Mutating a minibinder against a Chloroflexota cupin

The target is a cupin type-2 domain-containing protein from Chloroflexota, possibly just one domain of it. The site spans several strands, their neighboring loops and the C-terminal tail. The binder has 73 residues and approaches with two helices and its own tail.

Target sequence: MPIIKKTDILNDDSSGNIIKSLARGELGATNLTVSEITVPPGNAVNVHIHPGHEECMIILNGKFKSLMGDKTEMVESGDIIIAPDGVPHGLENISNNNATFIAIFPTIDVQREWV

Starting binder: DRERFRAQMRIAAEVHRSGLDDIAERGRETGDLRAARRNARNARKNHRRNAREIREDYRASERGLPPPPRINV

Structure prediction before any mutation:
Amino acid sequence: MPIIKKTDILNDDSSGNIIKSLARGELGATNLTVSEITVPPGNAVNVHIHPGHEECMIILNGKFKSLMGDKTEMVESGDIIIAPDGVPHGLENISNNNATFIAIFPTIDVQREWV
Amino acid sequence: DRERFRAQMRIAAEVHRSGLDDIAERGRETGDLRAARRNARNARKNHRRNAREIREDYRASERGLPPPPRINV
């Protein structure tokens, strides 16, 4: 039964965002992937879909312009976004401060396609 | 699947342009041109990465290969 210590979490910043893999198959998850994503000012999580599964996004800090389907809406700390299976979605940080969200996927085998 | 690739590149460009428009509008509203320029630089870098990944996926698909592994968000 794994306990993942904060000091064992690895960062990936290759996309310009800081992605912390909190839970995933390699760490003992069987039905979940969970990441924490920090998006610097002007950066984004580009629009994409998840074929075969949904995504839940919990905004922890800051503000994002949320793109969902063909609509946009500003979201802030405490807001929750559910991107249904196959629906295009993205998050843009158009503010002057870092913004952070938690991404939750109901699978260890996350799928992604560009739109 | 060249048509899909071209559509993906077009959509990426349209979303990027909209994002730059929002950055410019916020810069006008706040008067903070230095932040607007920084945000626009970051947005352009993000778009270049997005375009690169779309091209990489397309090249892999042309060879019958899966897309390169990436951390998904």

No experiment stands behind these structures or binding outcomes; all are predictions. Every mutation is in the binder, and each mutant is built on and compared with the running best, initially the starting design.

The model says p.Asn42Gly in helix 2 with p.Asn72Asp in the tail greatly weakens the interface. Binder Asn42 hydrogen-bonds to the target's Pro41 backbone, and binder Asn72 to target Val110 and Arg112. The mutant cannot be placed reliably, so its contacts are unknown. Glycine may loosen the helix, but either mutation could be responsible.

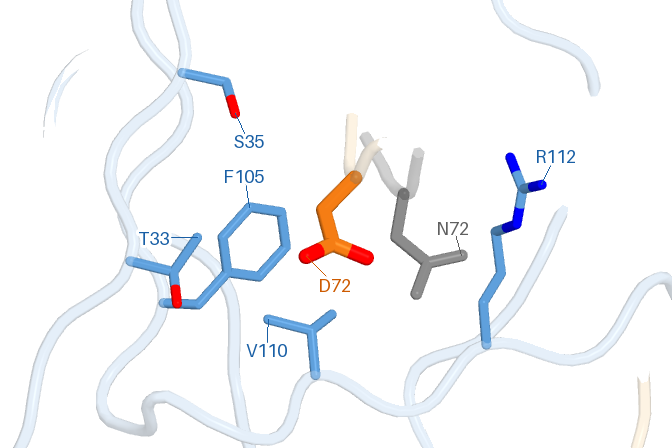
Binder p.Asn72Asp near target Phe105, Val110 and Arg112, with the old side chain gray, the new one orange and target residues blue. Here and below, any dashes link polar atoms that lie close in one sampled model; a bond that most other predictions lack is treated as absent in the text.

Relative to the running best, p.Ser18Gln in helix 1 with p.Glu53Leu in helix 2 is predicted to bind far worse. The serine hydrogen-bonds to target Lys65, and the glutamate lies against target Trp114. Leucine might seem a natural neighbor for tryptophan, yet no convincing complex emerges to show what either replacement does.

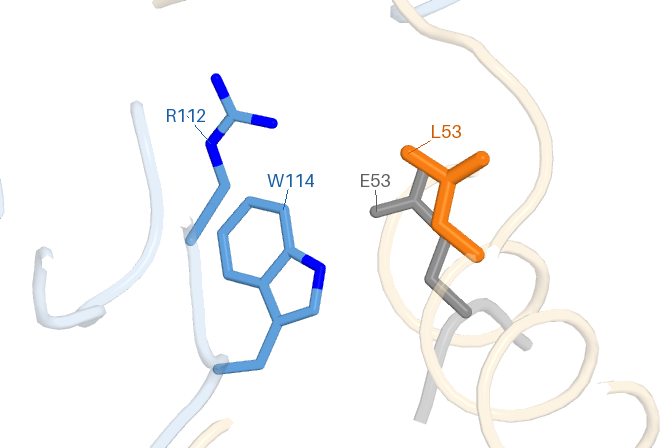
Binder p.Glu53Leu with target Arg112 and Trp114.

Given p.Ala43Gln in helix 2 and p.Arg70Trp in the tail, the model expects sharply diminished binding. Binder Ala43 shares a backbone hydrogen bond with target Gly42, a close approach that may leave little room for glutamine. Tryptophan removes a positive charge near target Arg112, but the binding mode becomes too uncertain to reveal any benefit.

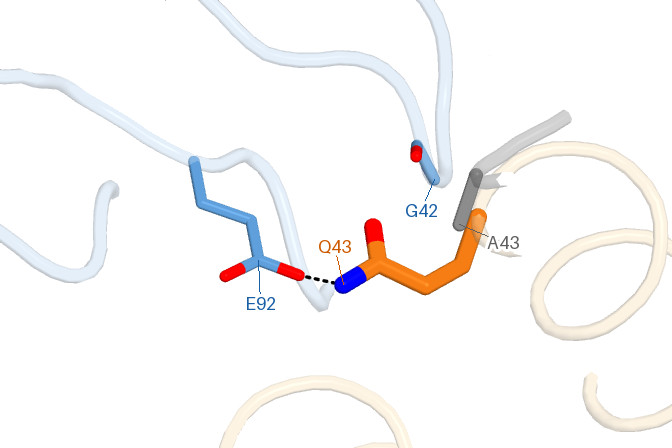
Binder p.Ala43Gln with target Gly42 and Glu92.

The computed effect of p.Asn46Trp and p.Asn50His, a turn apart in helix 2, is strongly detrimental. Both original asparagines meet the target's own Asn46, and the first also rests on target Ala44. The mutant has no dependable placement. I suspect two rings crowd this small polar patch.

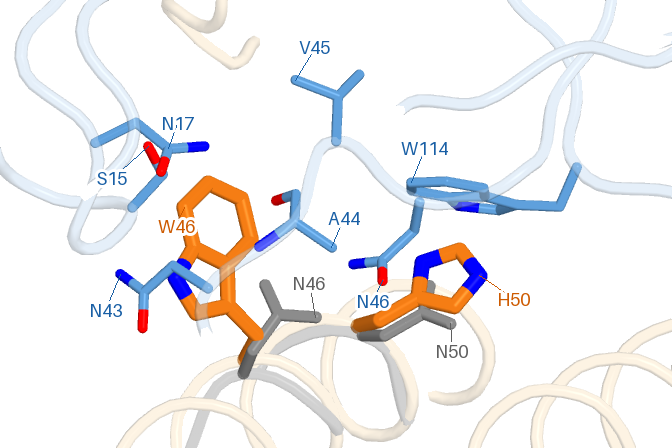
Binder p.Asn46Trp and p.Asn50His laid onto the earlier design's pose, near target Ala44, Asn46 and Trp114.

The mutant combining p.Arg26Val in helix 1 and p.Asn72Val in the tail is modelled as a much improved binder and becomes the running best. Val26 gives up arginine's hydrogen bond to the target's Ile94 backbone and only grazes the surface. Val72 trades hydrogen bonds for packing against target Val110 and Arg112, whose long aliphatic stem may suit a compact hydrophobe. Binder Arg4 also gains a salt bridge to target Glu113. The credit cannot be divided.

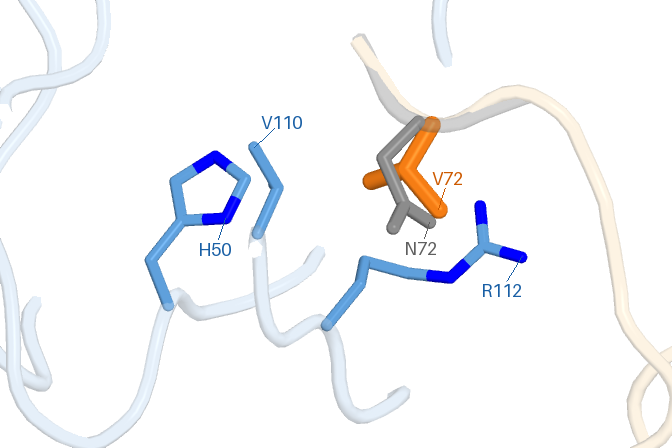
Binder p.Asn72Val with target His50, Val110 and Arg112.

The model says p.Asn39Ala with p.Asn50Arg, both in helix 2, weakens the interface. Alanine keeps contact with target Pro41 but loses the hydrogen bonds to target Asn96 and the Ser95 backbone. Arginine reaches the target's Val115 backbone, and other contacts shift both ways. The new bonds apparently do not repay the loss of a well-placed amide.

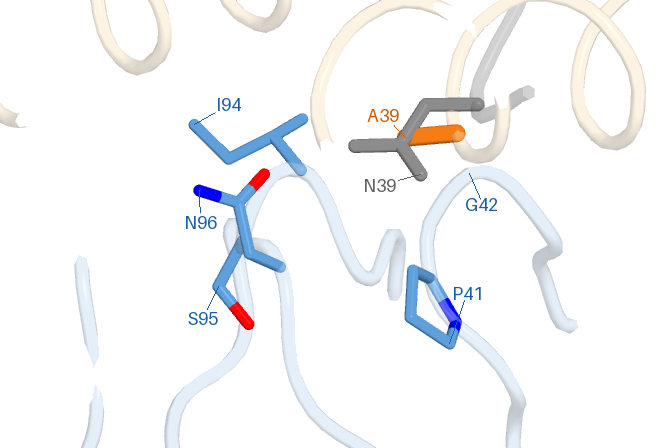
Binder p.Asn39Ala with target Pro41, Ser95 and Asn96.

Against the running best, p.Glu53Ser in helix 2 with p.Val72Leu in the tail is predicted to bind far worse. Serine stays against target Trp114 and adds a hydrogen bond to it, while leucine keeps valine's partners and adds target Gln111. These gains do not explain the decline.

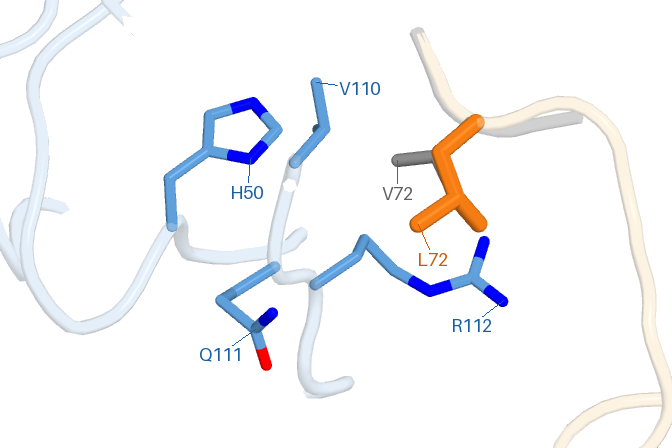
Binder p.Val72Leu with target Val110, Gln111 and Arg112.

With p.Asn42Phe and p.Asp57Ile in helix 2, the model expects greatly diminished binding and finds no trustworthy arrangement. Phenylalanine puts a ring where asparagine met target Pro41 and Gly42, and isoleucine cannot replace aspartate's hydrogen bond to target Trp114. Either could be costly.

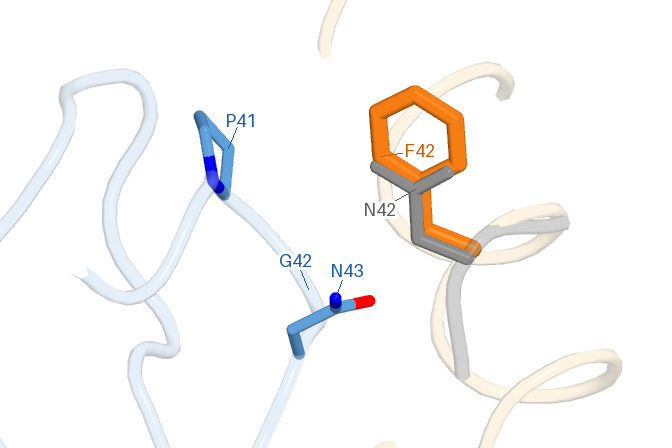
Binder p.Asn42Phe with target Pro41, Gly42 and Asn43.

The predicted effect of p.Asn39Asp in helix 2 and p.Arg70Met in the tail is very unfavorable, leaving the docking unresolved. Aspartate matches asparagine in size but cannot donate a hydrogen bond, which may matter beside the target's Ser95 backbone and Asn96. Removing the charge near target Arg112 again brings no visible rescue.

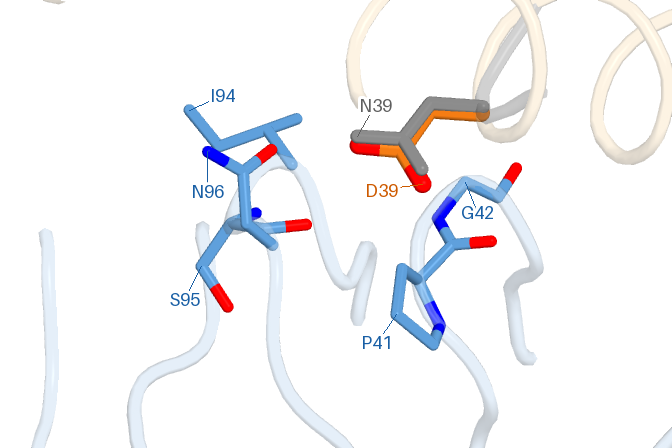
Binder p.Asn39Asp laid onto the earlier design's pose, near target Pro41, Ser95 and Asn96.

The mutant with p.Gln8Arg in helix 1 and p.Asn42Tyr in helix 2 is modelled as a severely compromised binder, with no reliable pose. Binder Gln8 normally lies against target Trp114 and Val115 and bonds to the former's backbone. Arginine may disturb that fit, while tyrosine again presents a bulky ring to the target's Pro41–Gly42 turn.

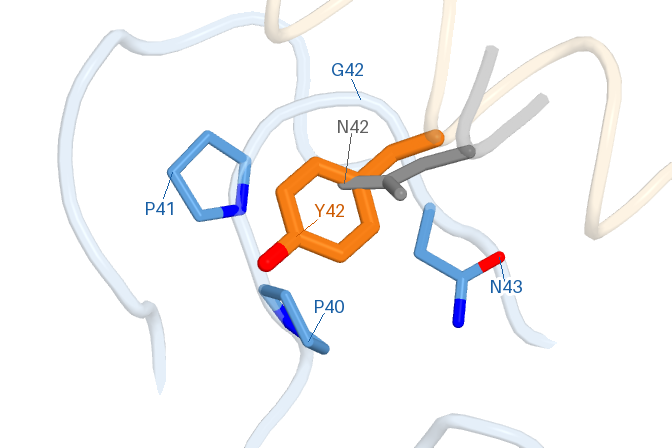
Binder p.Asn42Tyr with target Pro41, Gly42 and Asn43.

The model says p.Ile11Val in helix 1 with p.Asn50His in helix 2 strengthens the interface, and both are carried forward. Valine retains contact with target Val115. Histidine keeps target Asn46 and adds Trp114, plausibly a good ring-against-ring fit, although some packing is lost elsewhere. Its acceptance here points to tryptophan as the likelier problem in their earlier pairing.

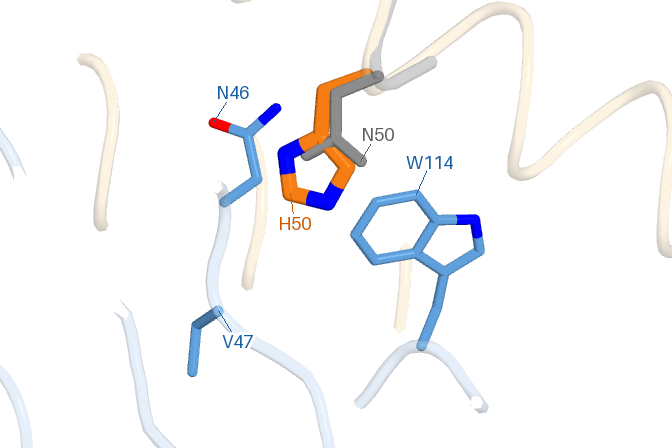
Binder p.Asn50His with target Asn46, Val47 and Trp114.

Relative to the running best, p.Ser18Ala in helix 1 with p.Asp57Pro in helix 2 is predicted to bind worse. The hydrogen bonds to target Lys65 and Trp114 both disappear, as does a salt bridge from binder Glu53 to target Arg112. Proline, which makes no lasting target contact, may also distort the helix.

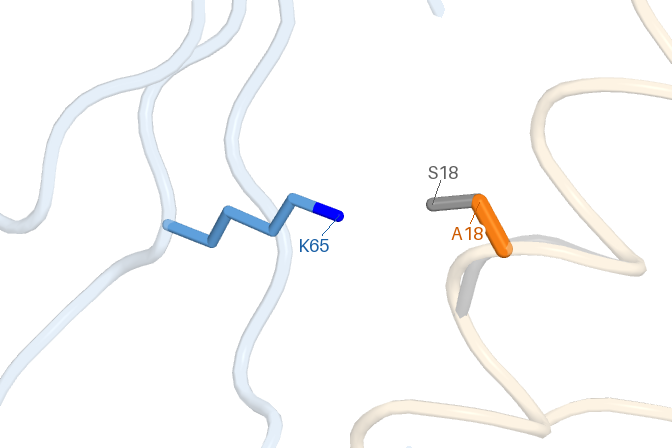
Binder p.Ser18Ala with target Lys65.

Given p.Gly19Met in helix 1 and p.Asn42Ala in helix 2, the model expects improved binding, making this the running best. Glycine scarcely reached the target, whereas methionine spreads across target Gly42, Asn43, Ala44, Glu92 and Ile94, apparently filling vacant space. Alanine loses the bond to target Pro41 but stays against Gly42, and binder Arg38 loses its contacts. Both new residues also favor helices more than those they replace.

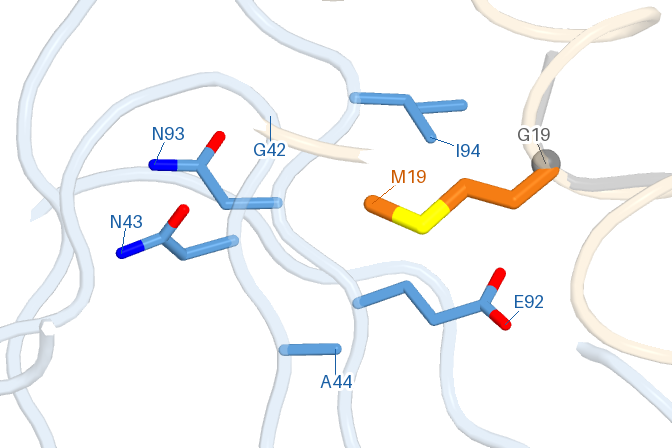
Binder p.Gly19Met with target Gly42, Asn43, Ala44, Glu92 and Ile94.

The computed effect of p.Ala42Glu and p.Ile54Val in helix 2 is about neutral, so the running best stands. Glutamate adds target Asn43 to the Gly42 contact, and valine still reaches target Trp114. Binder position 42 thus seems to accept a longer, flexible side chain.

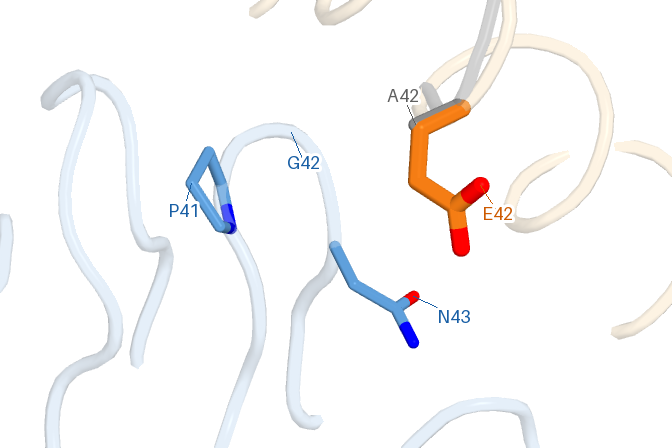
Binder p.Ala42Glu with target Pro41, Gly42 and Asn43.

The mutant with p.Asp22Leu in helix 1 and p.Asn46Phe in helix 2 is modelled as a far poorer binder. Leucine packs against target Lys65 and Ile94 but forfeits the Lys65 salt bridge. Phenylalanine exchanges the hydrogen bond to target Asn46 for contact with target Asn43 and Ala44. Despite some gains elsewhere, binder Ser18, Met19 and Ile23 all lose contacts, suggesting that the added bulk unseats helix 1.

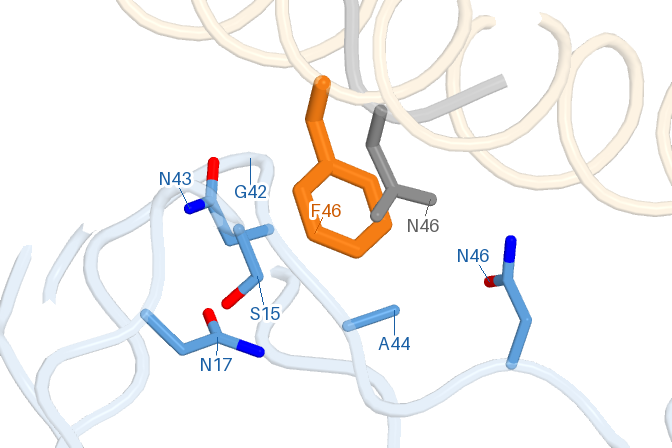
Binder p.Asn46Phe with target Asn43, Ala44 and Asn46.

The model says p.Arg49Gly in helix 2 with p.Val73Ile at the C-terminus leaves binding essentially intact, and neither is kept. Glycine abandons arginine's packing and hydrogen bond at target Ser15, which may therefore be dispensable. Isoleucine reproduces valine's hydrophobic contacts with target Ile19, Ile37 and Val45, and its backbone bond to target His48.

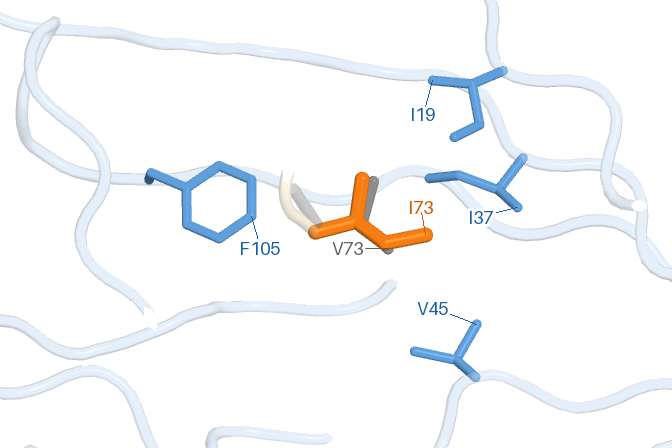
Binder p.Val73Ile with target Ile19, Ile37, Val45 and Phe105.

Compared with the running best, p.Val11Tyr with p.Val26Ala, both in helix 1, is predicted to bind about the same and is set aside. Tyrosine adds target Val47 to the Val115 contact, while alanine, like valine, just brushes target Ile94. Binder Ser18 loses its bond to target Lys65 with no evident net cost.

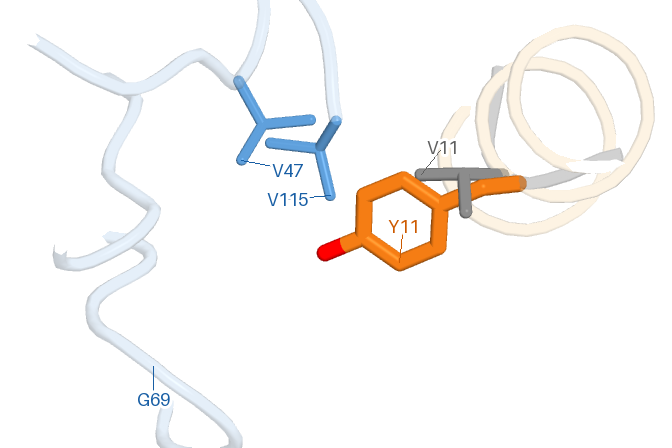
Binder p.Val11Tyr with target Val47 and Val115.

Given p.Asp22Asn in helix 1 and p.His50Arg in helix 2, the model expects diminished binding. Asparagine remains beside target Lys65 and Ile94, but the salt bridge goes, along with binder Ser18's hydrogen bond. Arginine keeps histidine's partners and adds a bond to the target's Val47 backbone. The lost charge pair is a plausible cause, though arginine at 50 has accompanied a decline before.

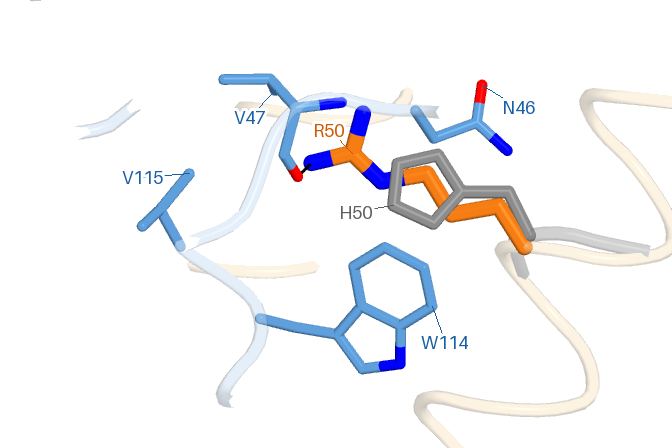
Binder p.His50Arg with target Asn46, Val47, Trp114 and Val115.

The predicted effect of p.Met19Phe in helix 1 and p.Ala42Asn in helix 2 is roughly neutral, leaving the running best unchanged. Phenylalanine covers methionine's patch plus target Asn93, and asparagine restores the bond to the target's Pro41 backbone. This hints that filling position 19 mattered more than shrinking position 42, though neither is tested alone.

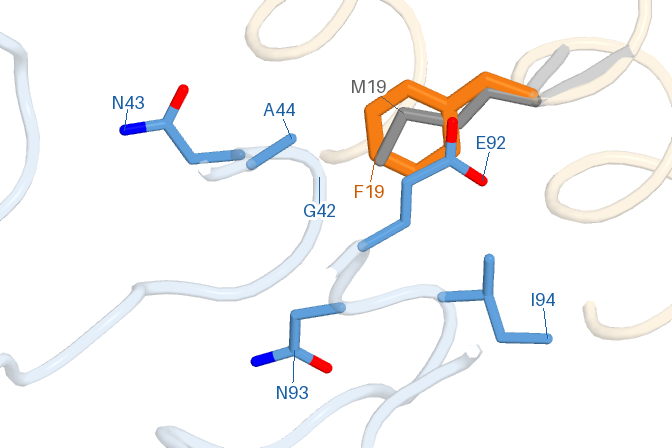
Binder p.Met19Phe with target Gly42, Ala44, Glu92, Asn93 and Ile94.

The best design overall carries p.Ile11Val, p.Gly19Met, p.Arg26Val, p.Asn42Ala, p.Asn50His and p.Asn72Val. It is predicted to bind far better than the start, with a confidently modelled interface.

Final binder: DRERFRAQMRVAAEVHRSMLDDIAEVGRETGDLRAARRNARAARKNHRRHAREIREDYRASERGLPPPPRIVV

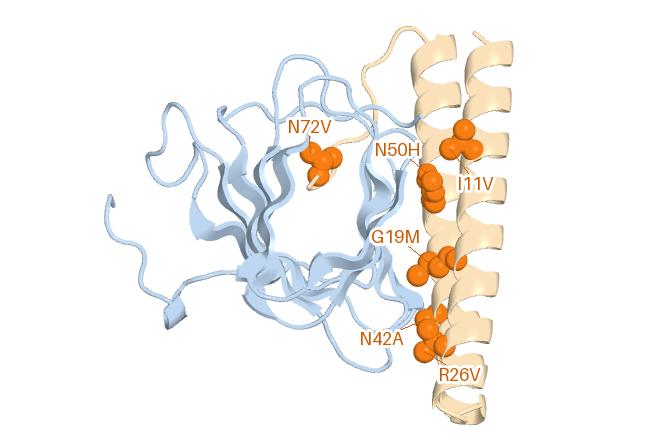
The final complex, with the target pale blue, the binder pale orange and side chains that differ from the start as orange spheres.

Since mutations come in pairs, preferences at single positions remain inferences. The predictions favor a substantial hydrophobe, methionine or phenylalanine, at binder position 19, between target Gly42–Ala44 and Ile94. In the binder's tail they favor valine at 72 against target Val110 and Arg112, and valine or isoleucine at 73 against target Ile19, Ile37 and Val45. Around target Trp114, they favor binder Gln8, His50, Glu53 and Asp57, with a branched hydrophobe at 54.

The polar partners worth keeping are binder Asp22 for target Lys65, binder Asn39 for target Ser95 and Asn96, and binder Asn46 for target Asn46. Binder positions 11, 26 and 49 look more forgiving. The predictions argue against aromatic rings at binder 42 or 46, glycine at 42, enlarging Ala43, arginine at 50 and replacing Arg70 with a large hydrophobe. Above all, they favor filling vacant space while preserving those polar pairs.